# Mutations in a minibinder against Thermoproteaceae adenylate cyclase

Target, adenylate cyclase from Thermoproteaceae: MLEVEAKFRADLSEVRGRLLKLGAVLLEKKTEIDVYYQHPCRDFAETDEALRVRYVDGAAEVTYKGPRLAASAKTRLELSASAEGEVDSILTALGFNKVASIKKTREYYSYRSFTISLDRVEGLGDFVEIEAVASSPDVVKSIEDEIAELAERLGLRERVESTYLELFLQRAR

Starting minibinder, 64 residues: GEEVEATEEERELIERLRAQGLRDAVAMLEYYIREGEAEPFRRLAEMLRRLDGQPFKYTLRIEV

Modelled complex:
Amino acid sequence: MLEVEAKFRADLSEVRGRLLKLGAVLLEKKTEIDVYYQHPCRDFAETDEALRVRYVDGAAEVTYKGPRLAASAKTRLELSASAEGEVDSILTALGFNKVASIKKTREYYSYRSFTISLDRVEGLGDFVEIEAVASSPDVVKSIEDEIAELAERLGLRERVESTYLELFLQRAR
Amino acid sequence: GEEVEATEEERELIERLRAQGLRDAVAMLEYYIREGEAEPFRRLAEMLRRLDGQPFKYTLRIEV
């Protein structure tokens, strides 16, 4: 799947009101606990990689995120698998170390071809993500323009280029 | 920079990915070829080659 997304700092109460006015539909609300791990022999900060285990309602999802590719800096390969067992203990036994635990409440909205996420992230504040699926790399610029237009209608002014992990690690310093 | 020319091995990888229905991965590799982005092409091709023949769920995420 090819997905295009942008992240913004936001006043969630204001954005929610504007979404409802536009006729957006709330799909679900959930609490996510994202635990990030550091490889025992590779410095993920140097390689620009990430390993995350996301917990939602007792279910776990393991995600590997590859480096942001140099020509587009923002394009990452993401590999995901569901897990029903103790992933945490397996990774720890292999020598991985936890480097962050990020808890957030997320509301998902649908509007036209967009998914809009309203995130309250413990310790980091409030954010909105706007996401759409691209049929090919050739339409990415058009989708970016559509995201910018929707962001303006939602009153989103402050683009955030950092990941939640990067923001978390910056505050922990 | 230098134009991107896929090796025989890389062309074979692209065709296997296409046959497996991994259309977004193929589209991104072909995009890098068309745009002359040699380094991103090589890196993505290498990553996808290591995963060839494995069952996996993937996303290519573009942060704008």

The binder's C-terminal strand lies between two stretches of the target, Met1 to Glu5 and Lys74 to Glu78, and forms backbone hydrogen bonds with both. Binder helix 2 meets target Met1, Pro137 and Asp138, while helix 3 covers a largely nonpolar patch of target Tyr64, Pro67, Leu69, Leu77 and Leu79.

All complexes here are computed models, and the outcomes drawn from them are predictions, not measurements. Each mutant is made from and compared with the baseline, the best design so far.

1. Y32V and V64H are made together. Binder Tyr32, in helix 2, grazes target Leu69, Ser72 and Thr75; the terminal Val64 touches target Val4 and Glu144 and hydrogen-bonds through its backbone to Glu5 and Arg159. The mutant is predicted to bind worse and is dropped. It cannot be placed reliably on the target, so its contacts are uncertain, and neither mutation can be singled out.

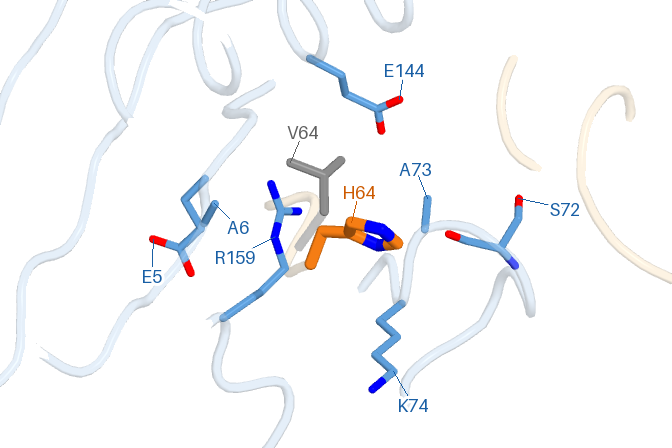
V64H near target Glu5, Glu144 and Arg159, with the old side chain gray, the new one orange and target residues blue. Dashes in these pictures mark polar contacts in a single prediction; a bond that most other predictions lack is treated as absent in the text.

2. I62T alters a binder strand residue nestled among target Leu2, Val4, Thr75 and Val140. The mutation is expected to reduce affinity and is not kept. Thr62 retains the backbone pairing and hydrogen-bonds to target Thr75 but loses the nonpolar contacts, suggesting that this pocket needs a larger hydrophobic side chain.

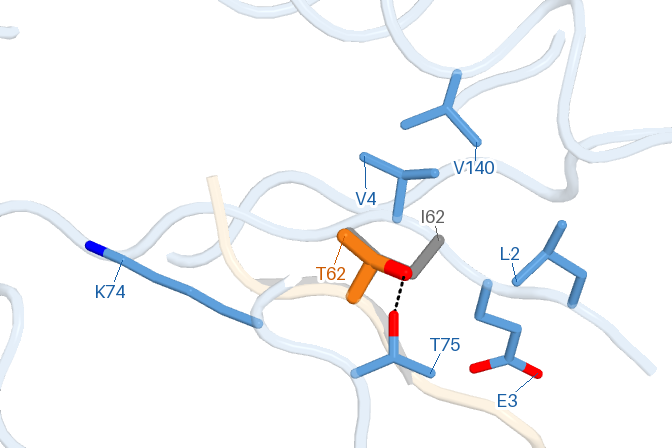
I62T among target Leu2, Val4, Thr75 and Val140.

3. L51K puts a charge in binder helix 3, where leucine rests against target Leu79. Predicted binding is worse, so Leu51 stays. The lysine finds no lasting partner, and binder Met47 loses target Pro67. Loss of the leucine-to-leucine contact is the likely cause.

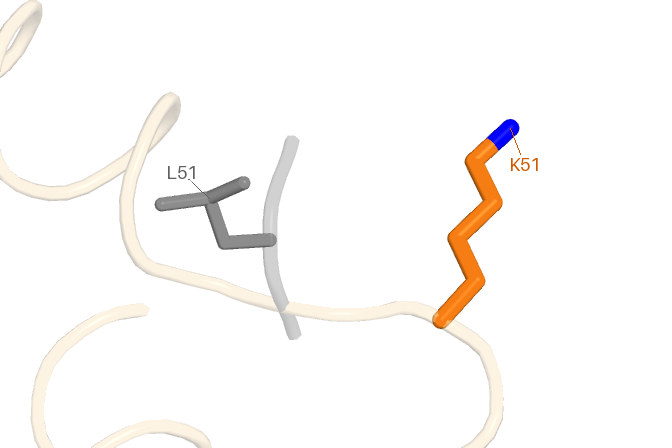
L51K, with the old binder laid onto the new pose and no target residue close enough to draw.

4. Y32F removes the hydroxyl from the helix 2 tyrosine that brushes target Leu69, Ser72 and Thr75. This is expected to enhance affinity greatly, and the mutant becomes the baseline. Phe32 settles against target Ala70, perhaps because a ring with no hydroxyl to desolvate fits more easily against this loop.

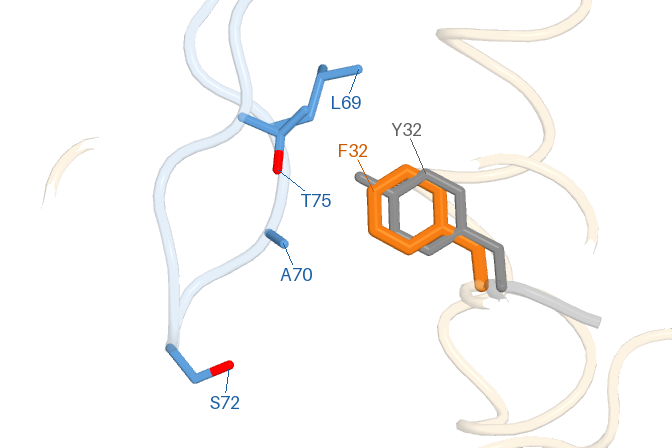
Y32F beside target Leu69, Ala70, Ser72 and Thr75.

5. Y58E replaces a binder strand tyrosine that touches target Leu77 and pairs with the Met1 backbone. The mutation is predicted to be damaging and is discarded. Glu58 keeps both contacts; elsewhere, binder Leu44 gains target Leu69 and binder Asp24 loses its hydrogen bond to target Leu2. A carboxylate is probably a poorer neighbor for leucine than a ring is.

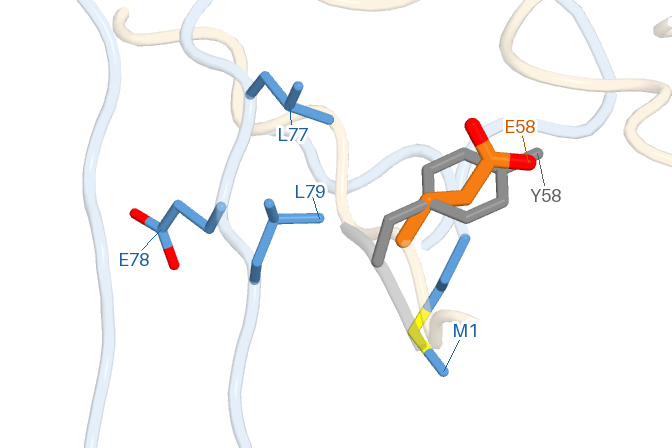
Y58E with target Met1, Leu77, Glu78 and Leu79.

6. D24E and Y58F come together. Binder Asp24, in helix 2, hydrogen-bonds to the backbone of target Met1 and Leu2, and binder Tyr58 meets target Met1 and Leu77. Predicted to bind far worse, the mutant is dropped. Phe58 preserves the tyrosine's contacts, whereas Glu24 touches target Met1 without the hydrogen bonds. Binder Met28 also loses target Leu2, although binder Pro40 gains target Leu69. The longer acid may overshoot its backbone partners, but its effect is not isolated.

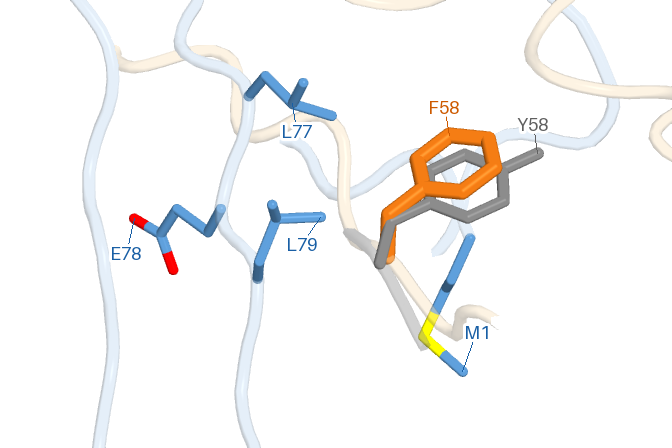
Y58F with target Met1, Leu77, Glu78 and Leu79.

7. P40A and F41L change neighbors in binder helix 3: Pro40 touches target Ala70, and Phe41 has no consistent target contact. The pair is predicted to be advantageous, and both join the baseline. Ala40 reaches target Leu69 as well as Ala70, while binder Glu37 and Leu48 gain target Ala70 and Leu77, respectively. The helix may sit more snugly, through either mutation or both.

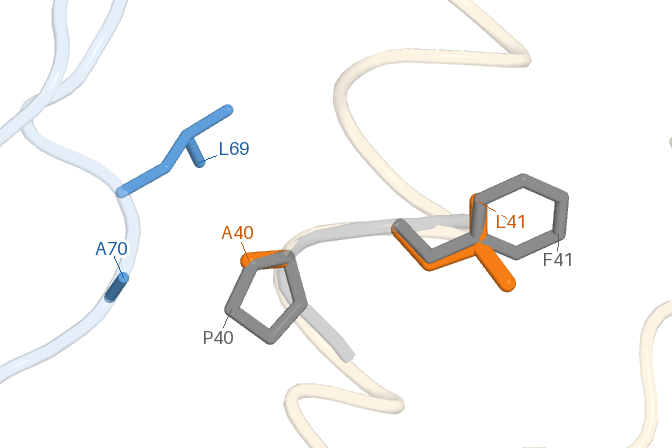
P40A and F41L with target Leu69 and Ala70.

8. A27T enlarges a binder helix 2 residue facing target Pro137. Expected affinity is essentially unchanged, and Ala27 stays. Thr27 adds contact with target Ser136, but binder Tyr58 loses its backbone bond to target Met1, possibly offsetting the gain.

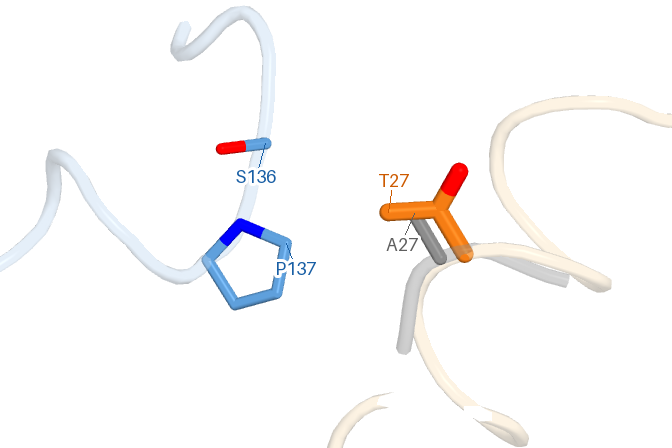
A27T beside target Ser136 and Pro137.

9. L44E and E63R alter the charge of binder helix 3 and the strand. Leu44 only skims target Leu69 and Leu77. Glu63 lies near the like-charged target Glu5, touches Arg68, pairs with the Lys74 backbone and forms a salt bridge with Arg76. The combination is expected to reduce affinity sharply and is rejected. No dependable binding arrangement emerges. An acid beside leucines and an arginine beside arginines are both plausible causes.

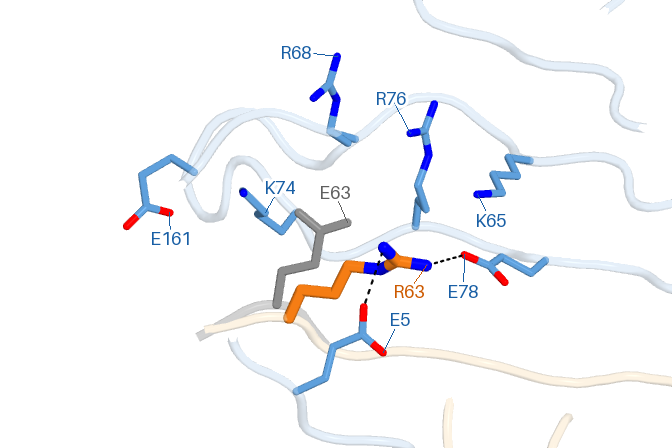
E63R near target Glu5, Arg68, Lys74 and Arg76.

10. E12A removes a charge from binder helix 1, at a position with no regular target partner. It is predicted to be tolerated, without gain, and is not adopted. Ala12 is likewise off the interface, consistent with the neutral result.

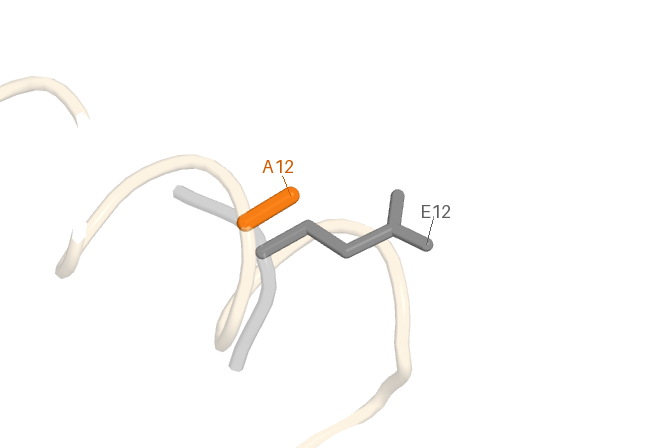
E12A, with no target residue near enough to draw.

11. Q20R adds a charge to binder helix 1, where Gln20 makes no persistent target contact. The mutant is predicted to bind better and becomes the baseline. Arg20 makes none either, and binder Leu48 loses target Leu77, so the contacts do not explain the improvement.

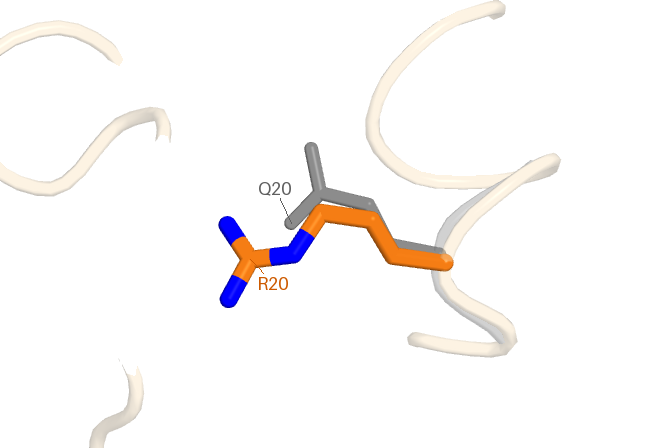
Q20R, with no target residue near enough to draw.

12. T59V swaps a hydroxyl for a methyl in the binder strand, where threonine touches target Glu3 and pairs with the Glu78 backbone. Predicted binding is about the same, and Thr59 remains. Valine reproduces both contacts, suggesting that the hydroxyl contributes little.

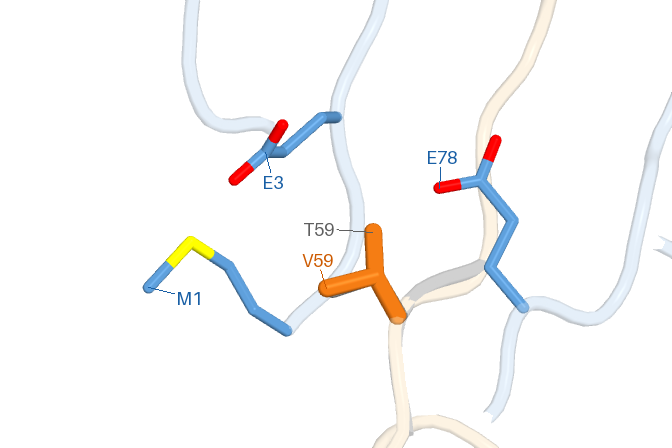
T59V with target Met1, Glu3 and Glu78.

13. I62W enlarges the binder strand residue that now contacts target Leu2, Ala73, Thr75 and Val140. The mutation is predicted to be neutral, and the baseline stands. Trp62 keeps the backbone pairing and trades target Thr75 for Pro137. Binder Met28 loses target Leu2 and Thr75, and binder Phe32 moves from target Ala70 to Leu69, which binder Leu44 also reaches. The pocket apparently accepts extra hydrophobic bulk, with gains and losses balancing.

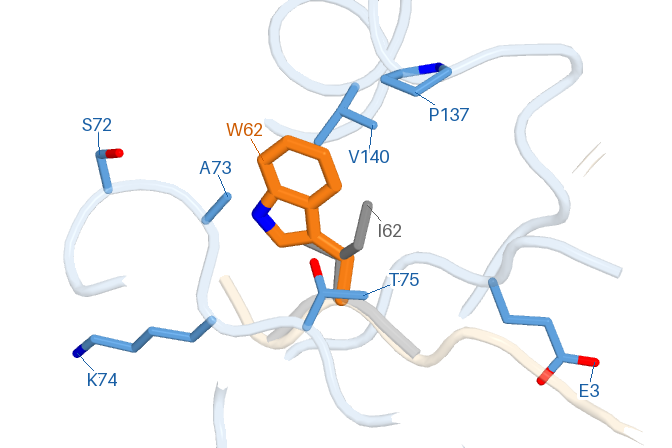
I62W among target Ala73, Thr75, Pro137 and Val140.

14. A40L and L44I reshape binder helix 3, where Ala40 meets target Leu69 and Ala70, and Leu44 meets target Leu77. Together they are predicted to be highly damaging, and neither is kept. Leu40 holds the same partners, but Ile44 switches to target Leu69. Binder Met28, Phe32 and Glu37 lose contacts with target Thr75, Ala70 and Ser72, respectively, the last a hydrogen bond. Added bulk or altered branching may push the target loop away.

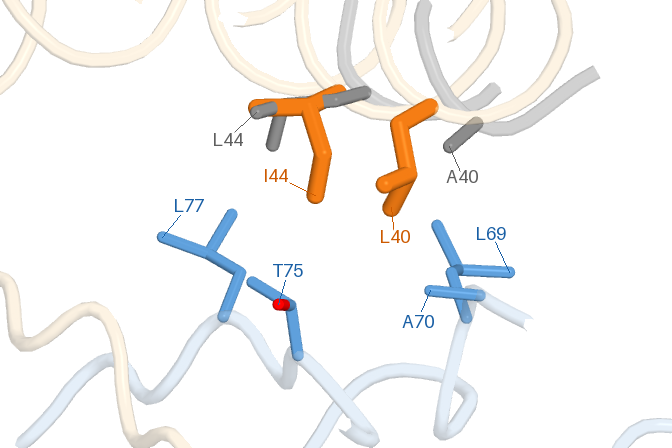
A40L and L44I with target Leu69, Ala70, Thr75 and Leu77.

15. A27M and R61K affect binder helix 2 and the strand. Ala27 touches target Pro137, and Arg61 forms salt bridges with target Glu3, Glu5, Glu78 and Glu131. Little change in affinity is expected, and the baseline is retained. Met27 adds target Ser136, while Lys61 bridges only to target Glu3 and Glu5. A positive charge may be enough here, or the mutations may offset each other.

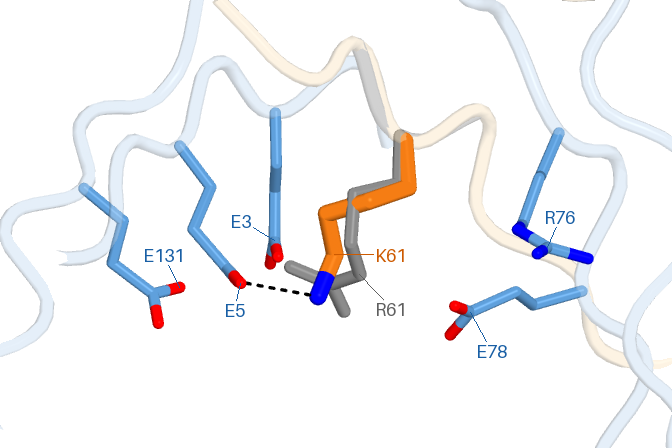
R61K with target Glu3, Glu5, Arg76, Glu78 and Glu131.

16. L44Y places a ring in binder helix 3, where leucine lies against target Leu77. The mutant is predicted to bind much worse and is discarded. Tyr44 touches both target Leu69 and Leu77, and binder Glu37 and Glu63 gain polar contacts with target Ala71 and Arg68, respectively. However, binder Met47 loses target Tyr64 and binder Leu60 loses target Thr75, suggesting that the ring disrupts the surrounding fit.

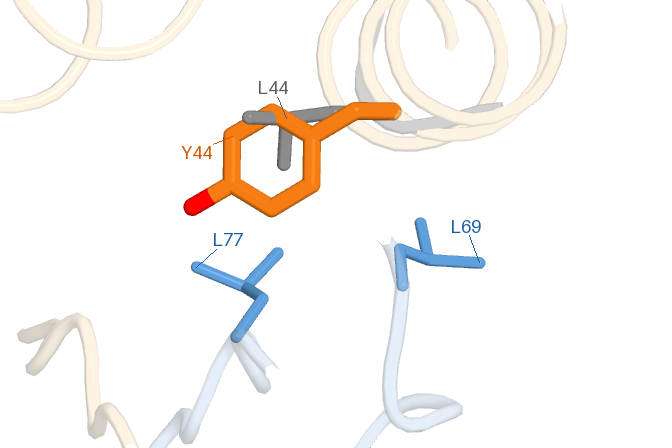
L44Y beside target Leu69 and Leu77.

The best design carries Q20R, Y32F, P40A and F41L and is predicted to bind far better than the starting design: GEEVEATEEERELIERLRARGLRDAVAMLEYFIREGEAEALRRLAEMLRRLDGQPFKYTLRIEV

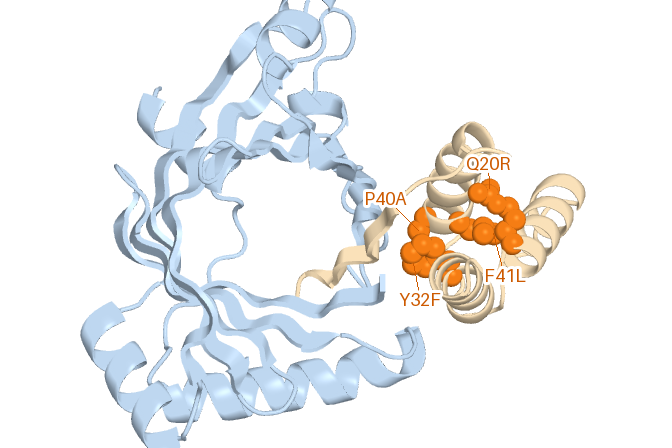
The final complex, with the target pale blue, the binder pale orange and the side chains that differ from the start as orange spheres.

The predictions favor a binder strand, Lys57 to Glu63, that pairs with the target backbone on both sides. Along it, they favor an aromatic residue over an acid at 58, a positive charge at 61 facing the target's glutamates, and a sizable hydrophobic side chain at 62, where isoleucine or tryptophan serves better than threonine.

On the binder helices, the clearest predicted gain comes from Phe32 against target Ala70. Leu44, Met47 and Leu51 cover the nonpolar patch around target Leu77 and Leu79. A small Ala40, accompanied by Leu41, and a short Asp24 at the target's N-terminus are also favored, though this evidence comes from paired mutations. Arg20 helps for reasons the contacts do not reveal.

The predictions disfavor lysine at binder position 51 and caution against replacing Leu44: every mutant altered there fares far worse, although only tyrosine is tested alone. Val32, Arg63 and His64 appear only in double mutants with poorer predicted binding, so each remains suspect. The mutations tried at binder positions 12, 27 and 59 are predicted to make little difference.